The target is an acyl carrier protein from Bacteroidota, or possibly one domain of it. Its sequence is: MEIKEFIEKFAEIFDETDASTLTPETKFREIDEWSSISALGVIALADEEFDVELSGSELRQVNTIQELYNLISSK

The binder is a nanobody of 126 residues, which starts as: QVQLQESGGGLVQAGGSLTLSCAVSGLTSNIHLDGWFRQAPGKEREFVAAILKRGGNQYYTDSVKGRFTISRDNAKNTVFLQMNSLKPEDTAVYYCAALVRSRYLTNYGKRSGIYWGQGTQVTVSS

The predicted pose of the binder on its target:
Amino acid sequence: MEIKEFIEKFAEIFDETDASTLTPETKFREIDEWSSISALGVIALADEEFDVELSGSELRQVNTIQELYNLISSK
Amino acid sequence: QVQLQESGGGLVQAGGSLTLSCAVSGLTSNIHLDGWFRQAPGKEREFVAAILKRGGNQYYTDSVKGRFTISRDNAKNTVFLQMNSLKPEDTAVYYCAALVRSRYLTNYGKRSGIYWGQGTQVTVSS
């Protein structure tokens, strides 16, 4: 999966935040809609789309969408 | 669609225990994870615990680690939250939640796949 497609799927976690507002450099916790629901959405995305178990501690180690993509893709 | 119904709430003294149950029905094969959230009066709904459908990995907020345990009975499509060593700060309405695969929902204008129960009150007295 390429970064552009990853950003599209990442944006699906949110109700009001469009993929068009996001870049690889976006700090995802600074998205206005970011919440604990969003964090669970990321964990579910990793599981379903990448067959990867993403821990809460691993998620805390990354800040940008690019870093998140790289972490999930490396596992 | 997914339907969720909580039970097991009530009044309990500090240090006590309660078990919450969440009966899940409908299109349960689409569920990624099940979870519990809580909302105290005047506060926003906050995450408590979640369990992945695949593999059963469990996630907890820091304030409940070691005291609360989430589990699932797959045969009954029921999610449990065992709450031990309860504190007055745990007083809230507890909501069961299910996160489903959001892409299927677009025909009705909604991408997000979180479904909520009606809530069950937990009150911890000192």

The site combines a largely hydrophobic helical surface (target Ile37, Leu40, Ile43 and Ala44) with acidic residues in nearby helices and loops, including Asp15, Asp18, Asp47, Glu48, Asp51 and Glu53. Every structure and outcome here is a computed prediction, untested by experiment.

Numbering runs sequentially along each chain, without an antibody scheme. Replacements are always in the binder, and each step is made on and compared with the reference, the best design so far.

Step 1. Do His32→Trp, Ala50→Ser and Tyr59→Arg together give a gain, a loss or a wash?

Result: A predicted loss. In the reference, His32 in CDR1 lies against target Ala44 and hydrogen-bonds to Glu48. In CDR2, Ala50 grazes target Leu40, while Tyr59 rests on target Ile43 and Ser55 and hydrogen-bonds to the Leu54 backbone. The variant cannot be placed reliably, and no single replacement can be blamed.

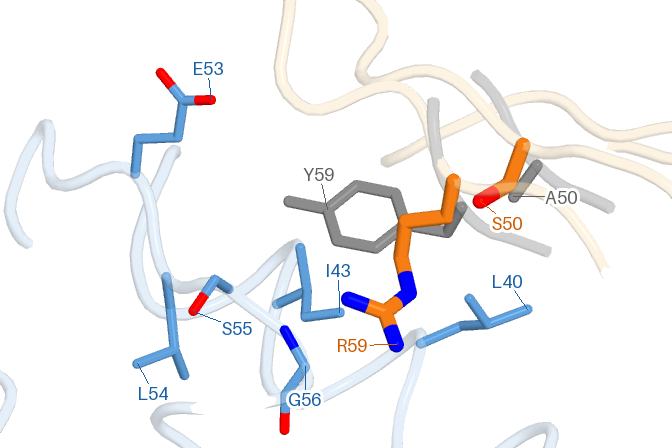
Tyr59→Arg and Ala50→Ser near target Leu40, Ile43 and Leu54, with old side chains gray, new ones orange and target residues blue. The close-ups each come from a single predicted structure, whose polar contacts are dashed; only those that persist from model to model count as bonds in the text.

Step 2. Could Ala50→Pro give the binder a tighter hold?

Result: No, the predicted hold is looser. Ala50 only brushes target Leu40, yet with proline the docking becomes uncertain. Proline restricts the backbone and lacks an amide hydrogen, so it may distort the base of CDR2.

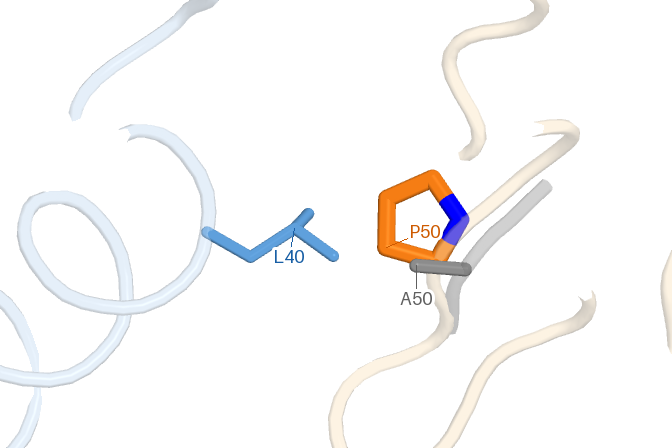
Ala50→Pro, laid onto the reference pose, beside target Leu40.

Step 3. Is Lys110→Tyr likely to hurt the interaction?

Result: No, the predicted interaction stays about the same, and the reference stands. Lys110 in CDR3 forms a salt bridge with target Asp15, whereas tyrosine finds no lasting partner. The pose shifts: binder Leu52 reaches target Ala44 and binder Arg101 pairs with target Glu49, while binder Asn57 and Tyr59 lose contacts. The Asp15 bridge seems dispensable, perhaps because other contacts compensate.

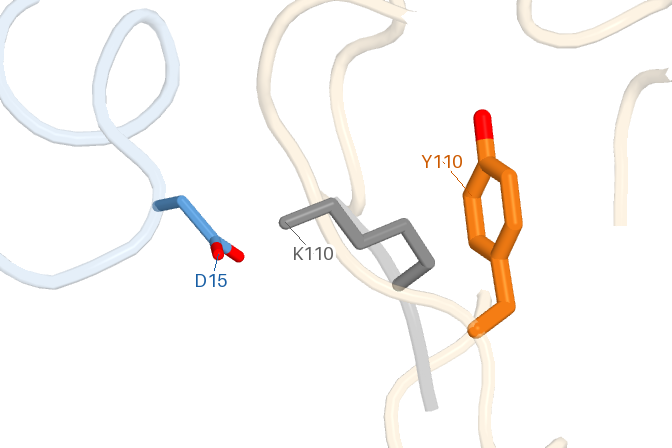
Lys110→Tyr beside target Asp15.

Step 4. Do Leu33→Gln, Arg101→Val and Arg111→Met compromise binding?

Result: Yes, predicted binding is compromised. Leu33 in CDR1 sits against target Leu40. In CDR3, Arg101 pairs with target Glu48 and Arg111 hydrogen-bonds to the target's Phe14 backbone. No dependable pose emerges for the variant. Making a hydrophobic contact polar and removing positive charge near an acidic surface could both contribute.

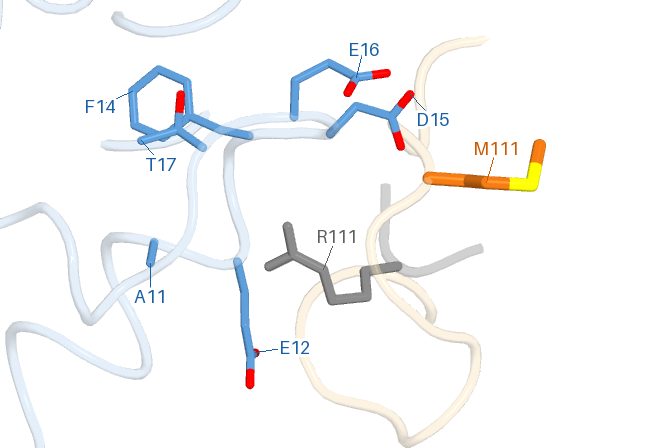
Arg111→Met near target Phe14, Asp15 and Glu16.

Step 5. True or false: the Gly55→Ser variant and the reference bind about equally?

Result: False; the variant is predicted to bind far better and becomes the reference. Gly55 in CDR2 has no steady partner, but serine hydrogen-bonds to target Asp47. Binder Arg54 also settles against target Glu48, and binder Leu99 against target Leu40, while binder Asn57, Tyr59 and Arg101 each give up some contact. A small hydroxyl donor suits a carboxylate, and replacing flexible glycine may also steady the loop.

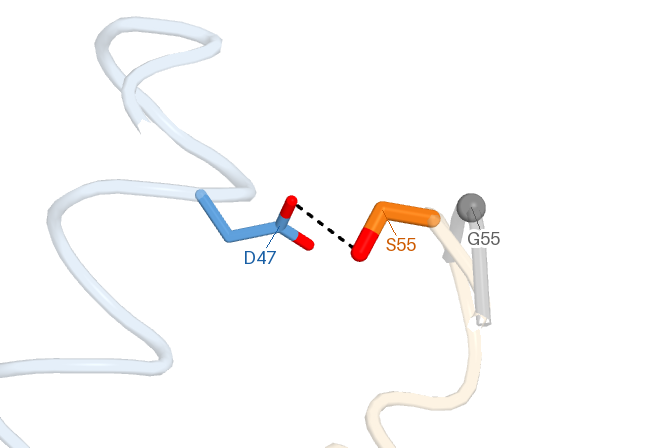
Gly55→Ser beside target Asp47, with the old binder laid onto the new pose.

Step 6. Are Leu33→Tyr, Leu52→Val and Tyr59→Pro a gain, a loss or a wash?

Result: A large predicted loss. Leu33 covers target Leu40, Leu52 in CDR2 lies against target Ile43 and Asp47, and Tyr59 meets target Ile43 and the Leu54 backbone. The variant has no trustworthy placement. Reshaping these side chains at once probably spoils the fit to the helix, though their shares are unknown.

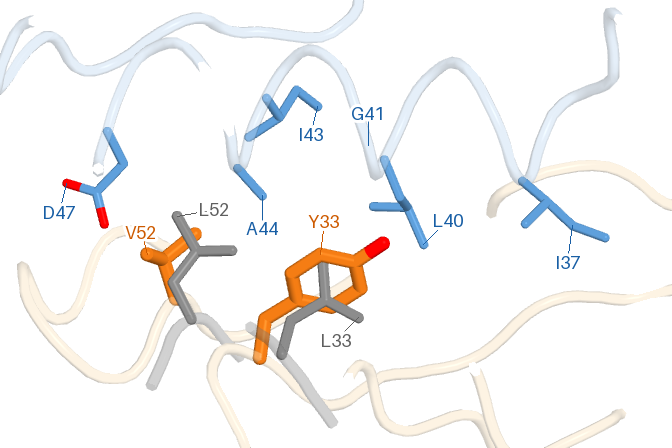
Leu33→Tyr and Leu52→Val near target Leu40, Ile43 and Asp47.

Step 7. Could Arg54→Ser tighten the hold?

Result: No, the predicted hold is far looser. Arg54 in CDR2 forms salt bridges with target Asp47 and Asp51, hydrogen-bonds to the Asp47 backbone and leans on Glu48. Serine, short and neutral, only skims Asp47 and Glu48. Binder Leu52 and Leu99 also lose hydrophobic contacts, and new links from CDR3 to target Asp15 and Ala11 do not compensate. This acidic cluster appears to need arginine's reach and charge.

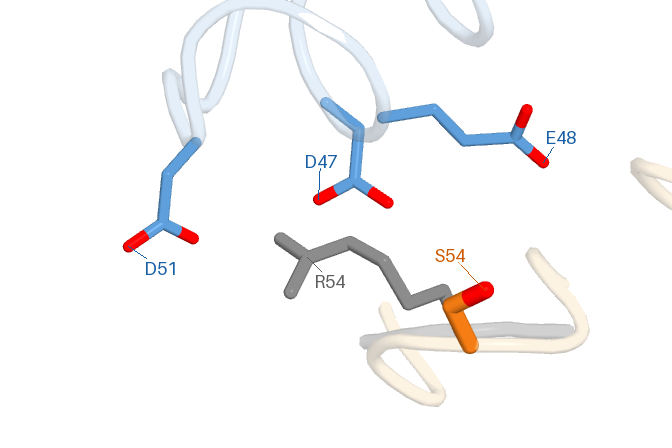
Arg54→Ser beside target Asp47, Glu48 and Asp51.

Step 8. Are Tyr59→Met, Arg111→Glu and Ser112→Asn likely to hurt the interaction?

Result: Yes, they are predicted to hurt it. Met59 touches target Leu40 and Ile43 but cannot make tyrosine's hydrogen bond to Leu54. Glu111, like the arginine, only grazes target Asp15, though it brings a like charge near it. Asn112 in CDR3 keeps serine's backbone hydrogen bond to that aspartate. Binder Leu52 and Trp116 lose contact with target Ile43 and Ile37, respectively. The lost bond and the reversed charge are both plausible causes.

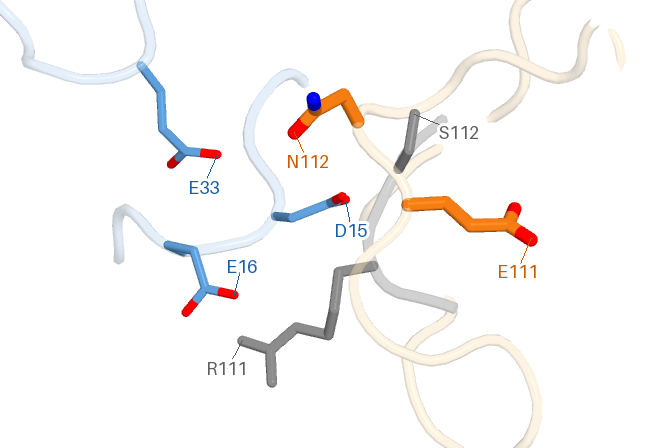
Ser112→Asn and Arg111→Glu near target Asp15, Glu16 and Glu33.

Step 9. Does Leu52→Lys compromise binding?

Result: Yes, predicted binding is severely compromised. Leucine fits against target Ile43 and Asp47, and with lysine the complex cannot be modelled with confidence. Despite the nearby acid, this position seems to need a nonpolar side chain against Ile43.

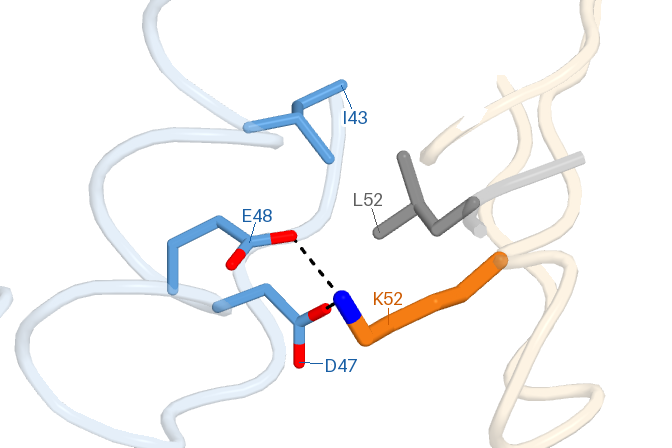
Leu52→Lys near target Ile43, Asp47 and Glu48.

Step 10. True or false: the Tyr59→Phe variant and the reference bind about equally?

Result: False; the variant is predicted to bind worse. The ring still rests on target Ile43, but the hydrogen bond to the target's Leu54 backbone goes, and binder Leu52 slips off Ile43. Only a hydroxyl is removed, which suggests that it helps anchor CDR2.

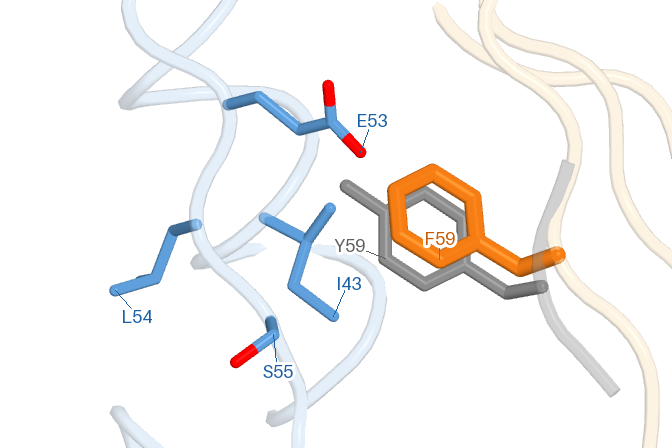
Tyr59→Phe near target Ile43 and Leu54.

Step 11. Do Leu52→Lys, Ser55→Tyr and Arg111→Lys amount to a gain, a loss or a wash?

Result: A large predicted loss. In the reference, Leu52 meets target Ile43 and Asp47, binder Ser55 hydrogen-bonds to that aspartate, and Arg111 brushes target Asp15. The variant's position is unresolved. Leu52→Lys is very damaging alone in step 9, so little can be learned about its companions.

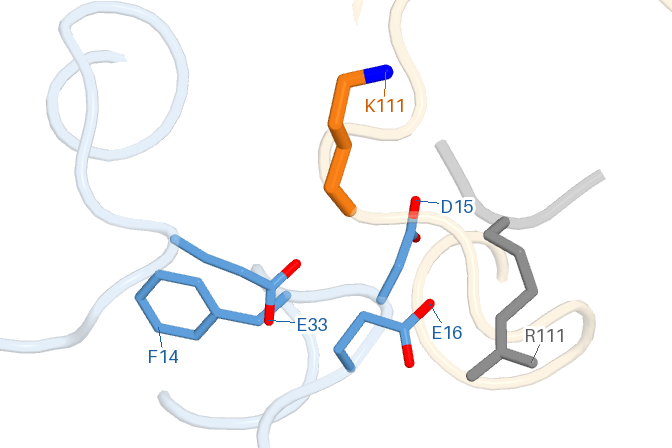
Arg111→Lys, laid onto the reference pose, near target Phe14, Asp15 and Glu16.

Step 12. Could His32→Arg, Lys110→Trp and Ile114→Val give a tighter hold?

Result: Yes, the predicted hold is tighter, and all three carry into the new reference. Arg32 keeps histidine's contacts with target Ala44 and Glu48, and the hydrogen bond to Glu48 becomes a salt bridge. Trp110 lightly touches target Glu12, where lysine has no steady partner. Val114 in CDR3 sits on target Ile37 as isoleucine does. Binder Arg54 and Leu99 ease off target Glu48 and Leu40, respectively. The new charge pair is an appealing explanation, but no variant isolates it.

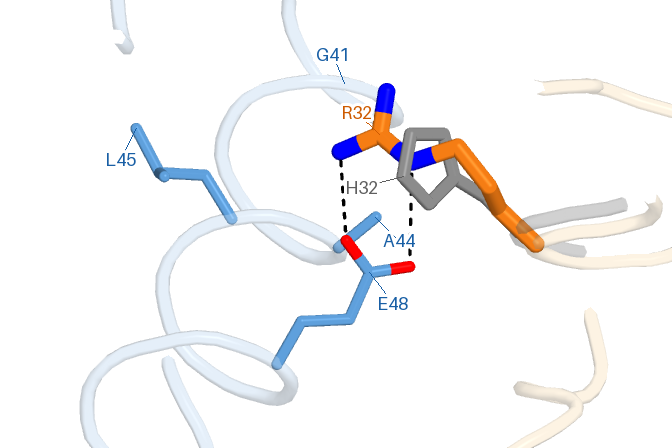
His32→Arg near target Ala44, Leu45 and Glu48.

Step 13. Is Leu99→Asn likely to hurt the interaction?

Result: Yes, it is predicted to hurt it greatly. Leu99 in CDR3 lightly touches target Ile37, Leu40 and Gly41; asparagine keeps only the touch on Gly41. Binder Leu52 gains target Ala44, while binder Asn57 leaves target Glu53. Such slight contacts hardly explain the size of the loss. A polar amide may be poorly accommodated beside this hydrophobic patch, or leucine may support the loop's shape.

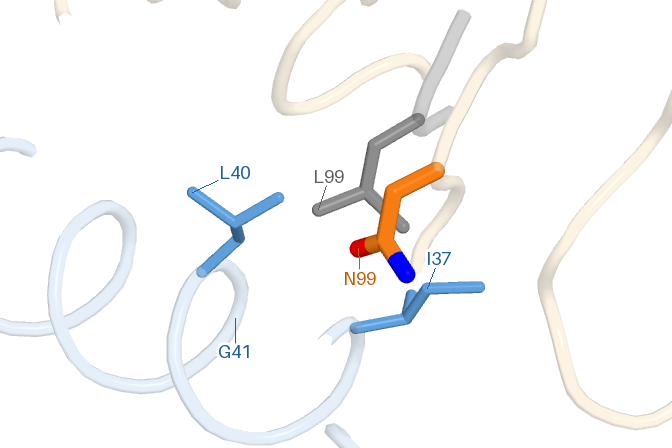
Leu99→Asn near target Ile37, Leu40 and Gly41.

Step 14. Does Arg111→Lys compromise binding?

Result: No, predicted binding is about unchanged, and the reference stands. In this reference, Arg111 hydrogen-bonds to the backbone of target Ala11, Phe14 and Thr17 and forms a salt bridge with Asp18. Lysine simply lies against target Asp15. The contacts do not explain the tie, though keeping a positive charge near the acidic loop may be enough.

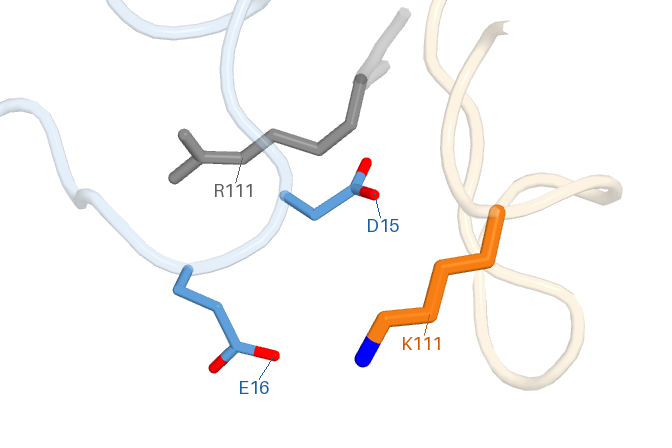
Arg111→Lys near target Asp15 and Glu16, with the old binder laid onto the new pose.

Step 15. True or false: a variant with Asn57→Ile, Arg111→Lys and Ser112→Ile binds about as well as the reference?

Result: False; it is predicted to bind worse. Ile57 in CDR2 lies against target Glu53, as asparagine does. Ile112 keeps serine's backbone hydrogen bond to target Glu12 and its contact with Ile13. Lys111 retains arginine's links except that to target Ala11, and adds contact with Asp15. Since lysine alone is tolerated, suspicion falls on the isoleucines, although their contacts reveal no cause.

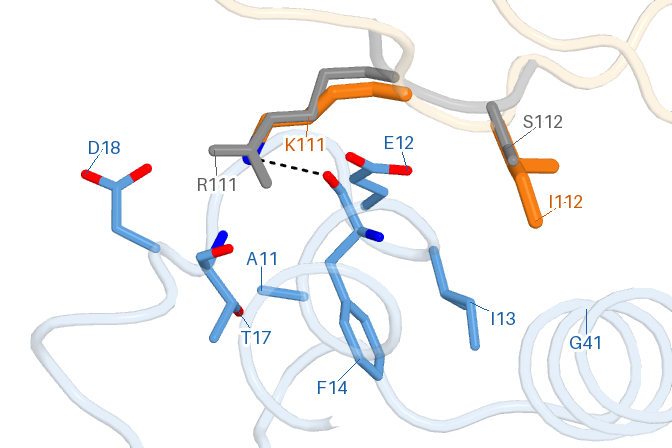
Arg111→Lys and Ser112→Ile near target Glu12, Ile13, Phe14, Thr17 and Asp18.

Step 16. Are Asn57→Ile, Tyr108→Ser and Ser112→Ile a gain, a loss or a wash?

Result: A predicted loss. Tyr108 in CDR3 rests against target Asp18, and serine loses that contact. The isoleucines again preserve the contacts with target Glu53, Glu12 and Ile13, and binder Leu99 settles on target Leu40. The same pair appears in step 15, hinting that at least one of these positions prefers its polar residue, so the cost of losing Tyr108 is unclear.

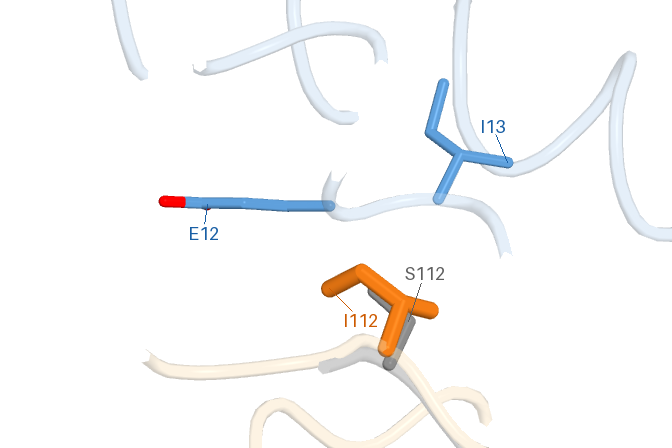
Ser112→Ile beside target Glu12 and Ile13.

Step 17. Could Tyr104→Arg give a tighter hold?

Result: No, the predicted hold stays similar, and the reference stands. Tyr104 in CDR3 has no steady partner. Arginine forms a salt bridge with target Asp15, and binder Tyr108 gains contact with target Glu16. As in step 3, a bridge to Asp15 seems to matter little, perhaps because water competes for both charges.

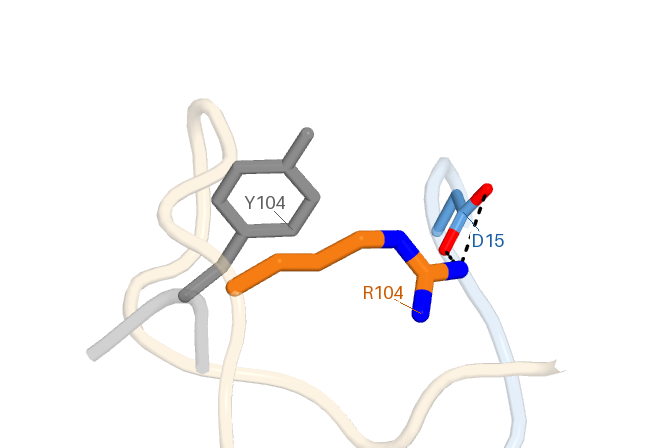
Tyr104→Arg beside target Asp15.

The best design is that of step 12, carrying His32→Arg, Gly55→Ser, Lys110→Trp and Ile114→Val. It has a confidently modelled interface and is predicted to bind far better than the start. Its sequence is: QVQLQESGGGLVQAGGSLTLSCAVSGLTSNIRLDGWFRQAPGKEREFVAAILKRSGNQYYTDSVKGRFTISRDNAKNTVFLQMNSLKPEDTAVYYCAALVRSRYLTNYGWRSGVYWGQGTQVTVSS

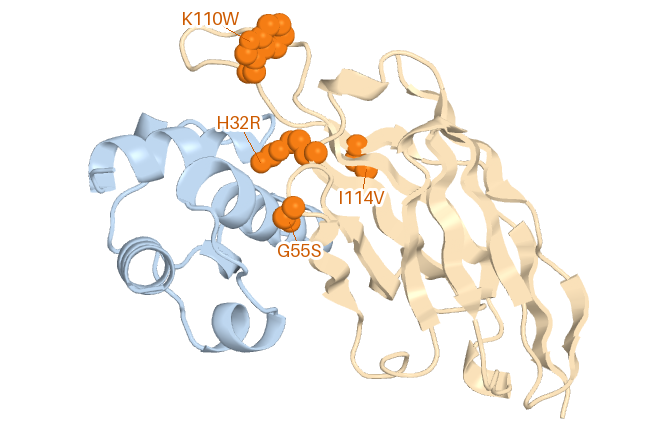
The whole final complex, with the target pale blue, the binder pale orange and the side chains that differ from the start as orange spheres.

For this target, the predictions favor nonpolar cover of Ile37, Leu40 and Ile43. The binder supplies it with Leu33, Leu52, Leu99 and Val114, along with framework Phe37, Phe47 and Trp116. Of these, only positions 52 and 99 are tested singly, and both do far better with leucine than with the charged or polar alternative tried. Binder position 59 favors tyrosine, whose ring meets target Ile43 while its hydroxyl reaches the Leu54 backbone.

Beside that patch, the predictions favor binder Arg54 for target Asp47 and Asp51, and a small hydrogen-bond donor, binder Ser55, for Asp47. Binder Arg32 suits target Glu48, though its benefit is seen only in combination. Binder position 111 accepts arginine or lysine near the target's acidic loop, where a salt bridge to Asp15 makes little predicted difference.

They argue against proline at binder position 50, shortening and neutralizing Arg54, removing the Tyr59 hydroxyl, putting polar or charged groups on the hydrophobic patch, and placing isoleucine at both 57 and 112.